# An antibody Fv against a Xanthomonas AlpA family protein

The starting design is an antibody Fv modelled against an AlpA family phage regulatory protein from Xanthomonas, possibly a single domain of it.

Target: MTNNDPRASRLINSEATACLVGVALNTLAALVREGDFPAPIRLGPRATFYDRDAVRAWLDYQRDARGTVRRSPGRRSAA

Starting design: VH: EVQLVESGGGLVQPGGSLRLSCAASEFSLSLFNMSWVRQAPGKGLEWVSVILVLDFTHYADSVKGRFTISRDSSKNTLYLQMNSLRAEDTAVYYCARLRTPRAFHYWGQGTLVTVSS VL: DIQMTQPPSPLFASVGDRVTITCRASQSIKKLLAWYQQKPGKAPKLLIYKASTLKSGVPSRFSGSGSETEFTLTISSLQPDDFATYYCQQGRRHPLTFGQGTKVEIK

The two are predicted to dock like this:
Amino acid sequence: MTNNDPRASRLINSEATACLVGVALNTLAALVREGDFPAPIRLGPRATFYDRDAVRAWLDYQRDARGTVRRSPGRRSAA
Amino acid sequence: EVQLVESGGGLVQPGGSLRLSCAASEFSLSLFNMSWVRQAPGKGLEWVSVILVLDFTHYADSVKGRFTISRDSSKNTLYLQMNSLRAEDTAVYYCARLRTPRAFHYWGQGTLVTVSS
Amino acid sequence: DIQMTQPPSPLFASVGDRVTITCRASQSIKKLLAWYQQKPGKAPKLLIYKASTLKSGVPSRFSGSGSETEFTLTISSLQPDDFATYYCQQGRRHPLTFGQGTKVEIK
């Protein structure tokens, strides 16, 4: 993270993304590869990033504050 | 190819209970938002419930408190537990995969639930 | 809740006609609109998502347009296989909601 460019904080790496979503890195990889998750931004062969705002919007959809529901029965977990 | 196969529909009396199942193949059910959508005979489509990737659940107001959506990752199966059934719950129930940008890309064949005395 | 309104059914048309079905949202859904086709005894089939993106395998005579609150499904030259009921659906906010359907029938 650089202090010289406020726009640099919009791109987050895979570790930060998994932390924000509350899942293991291998779960994030499966979501990206086989599931429904915002497309990564690839800046090089091993330079994979995510738009933080897109990830937050995805997470907000998951957590809809107006819902009256809880997590599925038997799953009290957390992140 | 993606397949969704519903089962568990049938005839039940008002006030009764029924559990629907939807077996998924060719994809991991836990990696997608999954939904139930119903259609009363001769009527339009009505969204019933969704379970999201992070296991949050949402319900239509008409079923809230009576229906519970869940899934079992080890069996790759989605469930709908329906309690306190009413005549107006009579419908074909479809299992569907909800995908960004929030459209139902794959549907099962449906299973008929009839609630009648 | 976001209400989706479609014109009254049925809509009568002949093979070869250009058919236009409209859908109105009670508030902005940006472009988060899907169109489905359903034939009797069958599950709905996704035709278009994101208002204008054609799902793979859907014939090119189907097209969609619109944004915000006003949307249109167009069949450029109606074929016999296209007599069916068409539903719009908003994907912006829960609860996800469908229009009541527009049945396209032979004239």

Nothing here is measured: the structures are predicted, and each outcome is computed from their interfaces. Binder residues are marked heavy or light and numbered sequentially along each chain, rather than by an antibody scheme. Unmarked residues belong to the target.

In CDR-H1, heavy L31 and heavy F32 cover A30, L31 and the stretch from E34 to D36. CDR-H2 lies against V21, W58 and Y61 through D64. Heavy T100 hydrogen-bonds to D36, heavy N33 to Q62, and light H94 to Y61. Each trial edits the template, meaning the best design so far.

## The heavy loops around Q62

What happens when trial 1 combines heavy N33P, F56N and R99K? The set is predicted to be neutral, and the template stays. Heavy P33 gives up the asparagine's hydrogen bond to Q62 and rests against D36. Heavy N56 trades a ring's contact with Q62 and R63 for a hydrogen bond to the Q62 backbone, while heavy K99 only grazes G35 and D36. The pose shifts and heavy L54 loses its backbone bond to Q62, so gains and losses may cancel.

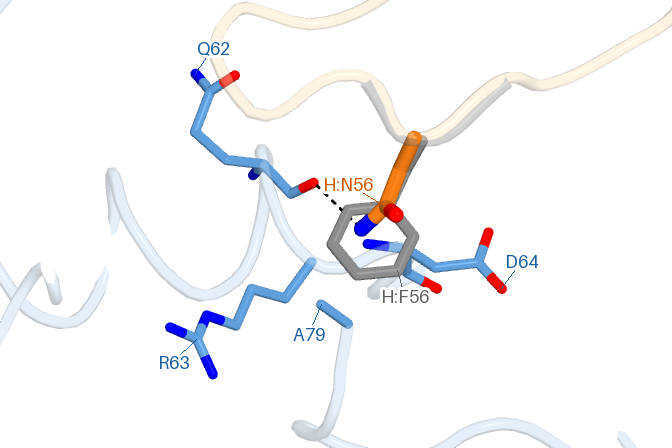
Heavy F56N near Q62, R63 and D64, with the old binder laid onto the new pose; old side chains are gray, new ones orange and target residues blue. In every panel, a dashed line is a polar contact in that particular model; only those that persist from model to model count as bonds in the text.

How does trial 2 fare with heavy L52M, V53L and L54Y? It ranks far worse and is dropped. The original residues fit against V21, L31, W58, Y61 and Q62, with backbone hydrogen bonds to Q62. The variant cannot be placed reliably. Longer or bulkier side chains may crowd this patch, though no single edit can be blamed.

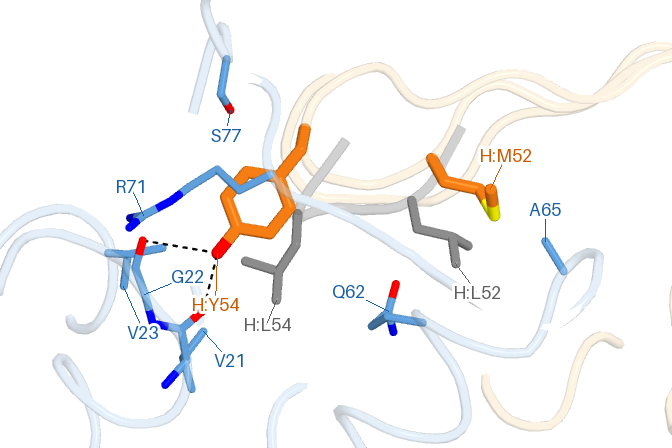
Heavy L54Y and L52M with V21, V23, Q62 and A65.

Where do heavy F56N, heavy P101Y and light K30R take trial 3? The design ranks better and becomes the template. Heavy N56 replaces the ring's contacts with a hydrogen bond to the R63 backbone, plausibly a good use of an amide beside a polar helix end. Neither of the other positions holds a steady contact before or after. The pose shifts, and light H94 gains contact with R66 and a bond to the A65 backbone. Since heavy F56N also appears in the neutral trial 1, the credit stays with the set.

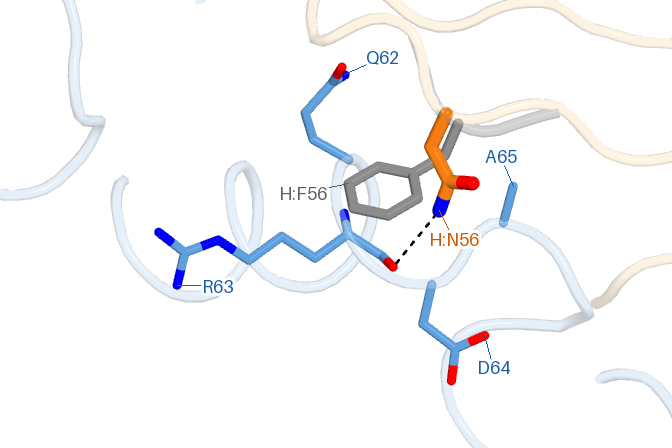
Heavy F56N near Q62 through A65, with the old binder laid onto the new pose.

What follows from heavy L54F, N56G and L98Q in trial 4? The calculation strongly disfavors them, and they are discarded. In the template, heavy L54 meets W58 and Q62, heavy N56 bonds to the R63 backbone, and heavy L98 skims D36 and Y61. No dependable complex emerges for the variant. Glycine removes the bonding amide, and phenylalanine may fit poorly where leucine sits.

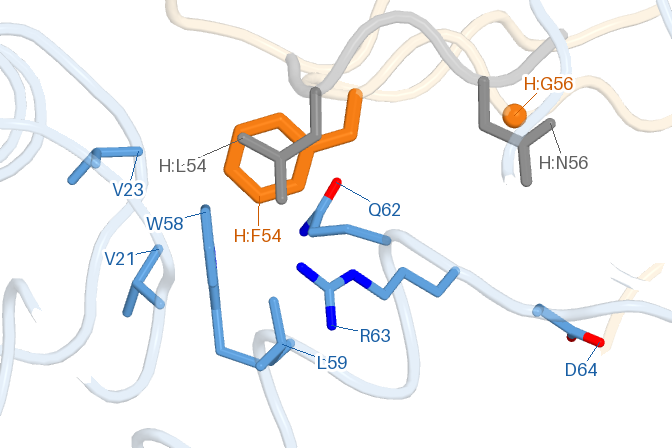
Heavy L54F and N56G with V21, W58, Q62 and R63.

## Around Y61 and the loop beyond it

How do heavy N56I, heavy L98E and light H94F do in trial 5? They rank far worse, leaving the template unchanged. Heavy I56 touches R63 but has no side-chain group to bond with it, and heavy E98 brings a charge to the edge of Y61. Light F94 meets only D64, whereas the histidine bonded to Y61 and the A65 backbone. In the shifted pose, heavy R102 gains bonds to Y61, but heavy L52 leaves Y61 and A65, and heavy L54 loses its bond to Q62. These combined losses may explain the fall.

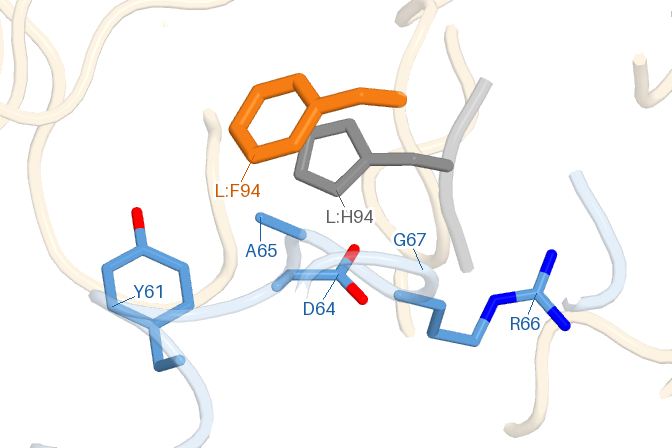
Light H94F with Y61 and D64 through G67.

What does trial 6 yield with heavy L52S, heavy N56H and light Q27R? The set is predicted to be strongly deleterious and is not kept. Heavy S52 retains Q62 but loses the leucine's reach to Y61 and A65. Heavy H56 bonds to the backbone of Q62 instead of R63, and light position 27 stays clear of the target. As the pose moves, heavy V53 and heavy L54 lose their backbone bonds to Q62, and light H94 its bond to Y61. New contacts from heavy H58 and heavy R102 apparently cannot compensate.

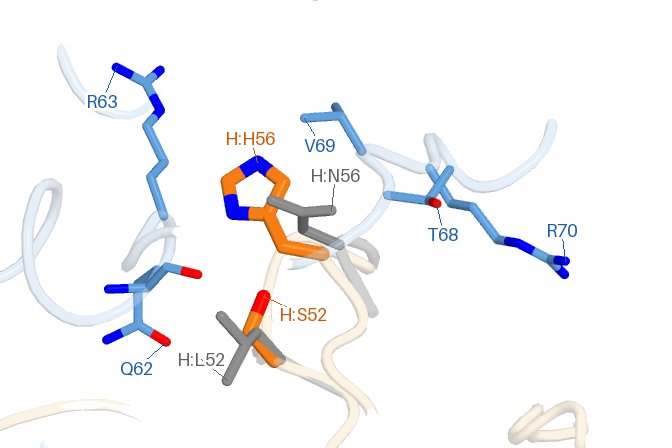
Heavy N56H and L52S near Q62, R63 and T68 through R70, with the old binder laid onto the new pose.

## The D36 side and the edge of CDR-H2

What is the effect of heavy T57I and R99K in trial 7? The calculation favors the pair, which enters the template. Heavy position 57, previously without a steady contact, now forms a backbone-to-backbone hydrogen bond with V69. The isoleucine side chain cannot make that bond itself, so it may help by positioning the loop. Heavy K99 still touches D36 but lacks the arginine's salt bridge, and light H94 leaves R66 as the pose shifts. The salt bridge thus seems dispensable here.

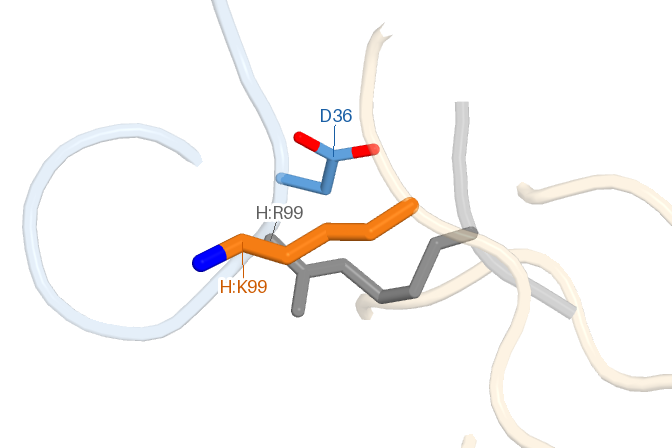
Heavy R99K beside D36.

How does trial 8 turn out with heavy F32L, N33T and R102L? It ranks far worse and is set aside. The edits remove the ring lying over E34, G35 and D36, the amide bonded to Q62, and the arginine against Y61. The variant's placement is too uncertain to show which loss matters, although leucine may cover that flat stretch less well than a ring.

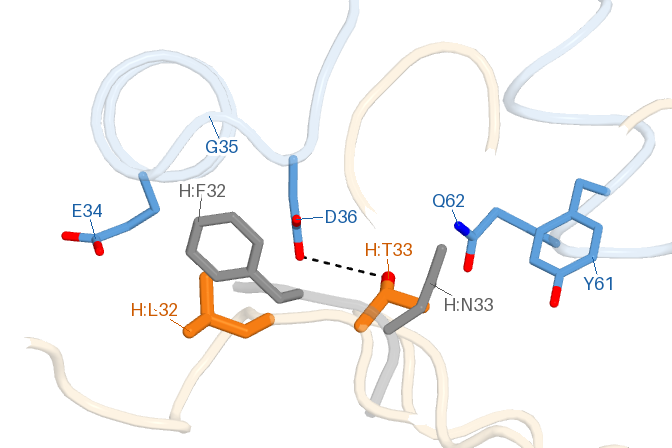
Heavy F32L and N33T with E34, G35, D36, Y61 and Q62.

What comes of heavy V53G, heavy H58Y and light R93P in trial 9? They are strongly disfavored, so the template stands. Beforehand, heavy V53 touches W58, and heavy H58 meets D64 and T68 while bonding to the R66 backbone. Light R93 lies near the like-charged R66. Removing that repulsion might help, but the variant has no trustworthy pose. Glycine strips away nonpolar contact, and both it and proline could alter loop shape.

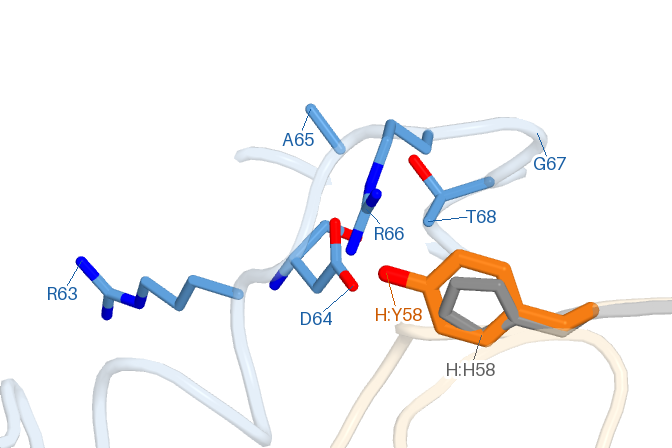
Heavy H58Y near R63 through T68, with the variant laid onto the earlier design's pose.

## CDR-L3 and the neighboring heavy loops

How are light I29V, G91V and H94F ranked in trial 10? They rank better and are carried forward. Light V91 gains a backbone hydrogen bond to Y61, while light position 29 remains without steady contact. Light F94 gives up the histidine's bond to Y61 but lies against both Y61 and D64. Heavy N33 adds a bond to D36, heavy T100 reaches W58 and heavy H58 reaches G67, while heavy K99 leaves D36 and heavy R102 leaves Y61. The same phenylalanine misses Y61 in trial 5, so its value probably depends on its surroundings.

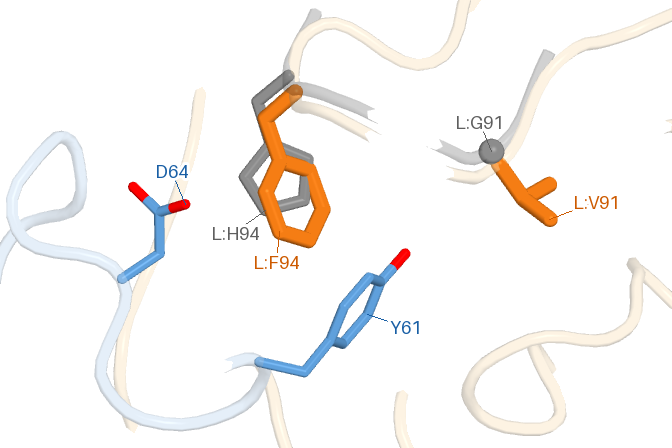
Light H94F and G91V with Y61 and D64.

What do heavy N33Q and N56L bring in trial 11? The design ranks far worse, and neither edit is retained. In the template, heavy N33 bonds to both D36 and Q62, and heavy N56 to the backbones of Q62 and D64. Glutamine keeps the amide but extends its reach, while leucine keeps roughly the size but loses the polarity. Either could upset these bonds, though the variant is not placed well enough to tell.

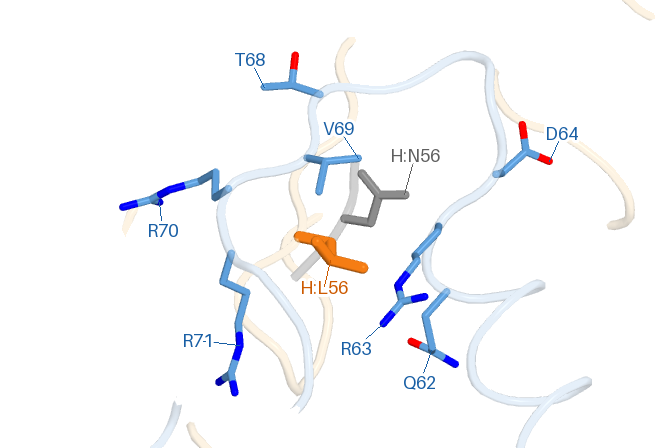
Heavy N56L with Q62 through D64 and T68 through R71.

Where does trial 12 land with heavy H58A and light L32N? The pair is predicted to be neutral, and the template is unchanged. Heavy A58 touches A65 in place of the histidine's D64, R66 and G67, and light position 32 has no steady contact either way. Heavy L98 gains Y61 and light F94 forms a backbone bond to D64, while heavy T100 loses its bond to Q62. The histidine appears replaceable, perhaps because its neighbors compensate.

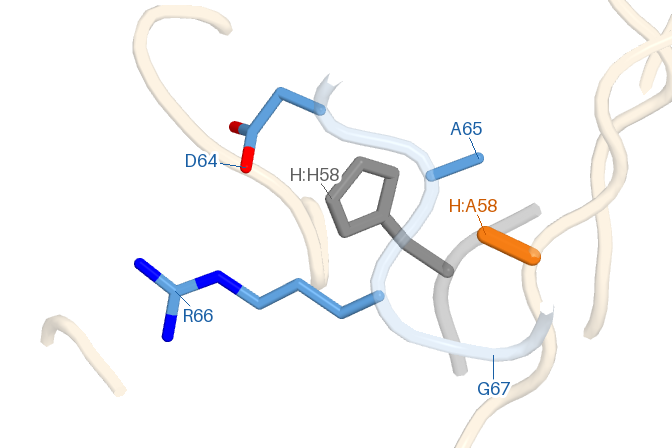
Heavy H58A with D64 through G67.

## CDR-H1, CDR-H3 and the helical face

What is the verdict on heavy N33A and D55G in trial 13? They are predicted to be strongly deleterious and are left behind. Heavy A33 cannot make the bonds to D36 and Q62, and heavy G55 loses the aspartate's faint contact with V69 and R70. Heavy K99 regains D36, but heavy V53 leaves L31 and heavy L54 loses its bond to Q62. The missing amide is a plausible cause, though the glycine may also loosen CDR-H2.

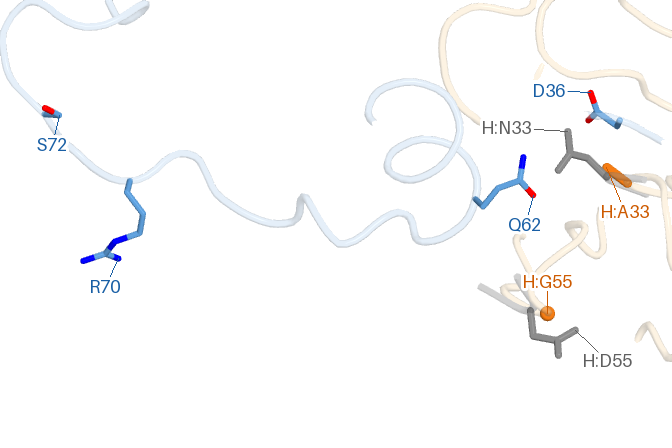
Heavy D55G and N33A with D36, Q62, R70 and S72.

How does trial 14 compare after heavy F32T, H58N and T100N? It ranks far worse and does not replace the template. Heavy T32 loses the ring's hold on E34 through D36, and heavy N58 meets only A65. Heavy N100 merely brushes D36, whereas threonine bonded to D36 and Q62 and touched W58 and Y61. The pose shifts, and despite some new contacts, heavy L31 and heavy N33 lose their bonds to D36, and heavy Y101 its bond to the A57 backbone. Because trial 12 tolerates a similar contact change at heavy position 58, the damage more likely centers on D36.

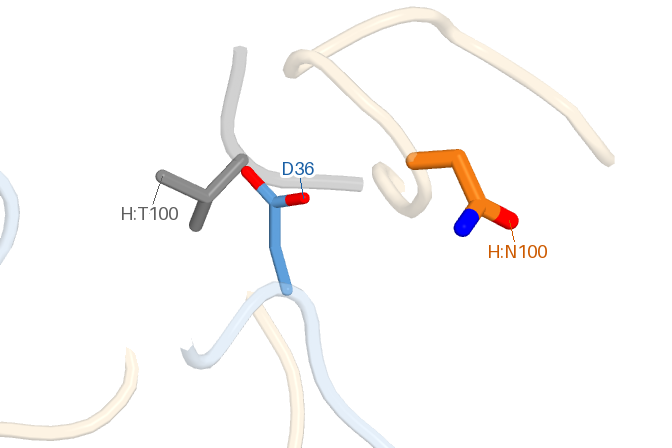
Heavy T100N beside D36, with the old binder laid onto the new pose.

What results from heavy L52Y, heavy L54I and light F94Y in trial 15? The calculation strongly disfavors the set, and the template stays. The original side chains meet Q62, the V21 and W58 patch, and Y61 and D64, respectively. No convincing pose is found for the variant. Tyrosine adds bulk and a hydroxyl, and isoleucine branches closer to the backbone than leucine, so any of these edits could spoil a close fit.

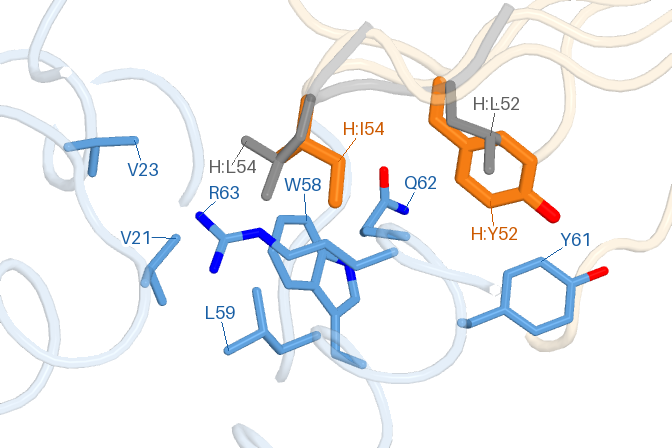
Heavy L54I and L52Y near V21, W58, Y61 and Q62, with the variant laid onto the earlier design's pose.

## What this target wants from a binder

The best design is the template from trial 10, which ranks far better than the start and has a confidently predicted interface. It carries heavy F56N, T57I, R99K and P101Y, with light I29V, K30R, G91V and H94F.

Final design: VH: EVQLVESGGGLVQPGGSLRLSCAASEFSLSLFNMSWVRQAPGKGLEWVSVILVLDNIHYADSVKGRFTISRDSSKNTLYLQMNSLRAEDTAVYYCARLKTYRAFHYWGQGTLVTVSS VL: DIQMTQPPSPLFASVGDRVTITCRASQSVRKLLAWYQQKPGKAPKLLIYKASTLKSGVPSRFSGSGSETEFTLTISSLQPDDFATYYCQQVRRFPLTFGQGTKVEIK

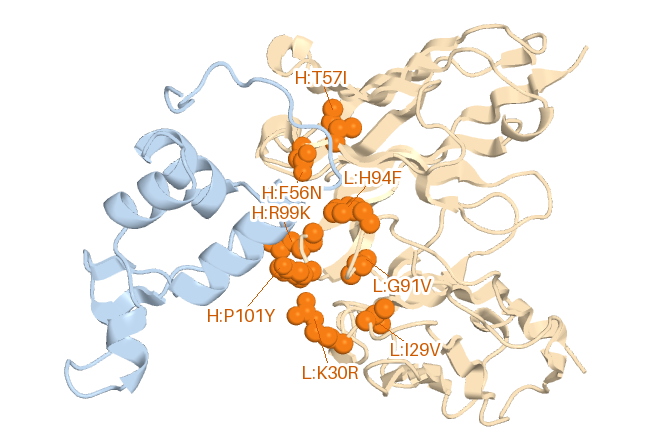
The whole final complex, with the target pale blue, the binder pale orange and side chains that differ from the start as orange spheres.

The predictions favor short polar side chains between D36 and Q62, where heavy N33 and heavy T100 each bond to both. Nonpolar residues surround them. Heavy L31 and the ring of heavy F32 cover the approach to D36, while heavy L52, V53 and L54 supply medium-sized aliphatic side chains against V21, L31, W58 and Q62.

Further along, the favored design reaches the target's backbone through the amide of heavy N56, the main chain of heavy I57, which now pairs with T68, and heavy Y101 at A57. Y61 is held by the rings of heavy Y101 and light F94 and the backbone of light V91. Heavy position 58 tolerates alanine, and heavy position 99 needs no salt bridge.

The predictions disfavor every set that alters heavy positions 32, 52 to 55 or 100, or replaces heavy N56. Replacing heavy N33 is also risky, although proline passes in one neutral set. Since every edit comes with others, these patterns are inferences about what to preserve, chiefly the hydrogen bonds to D36 and Q62 and the close nonpolar fit around them.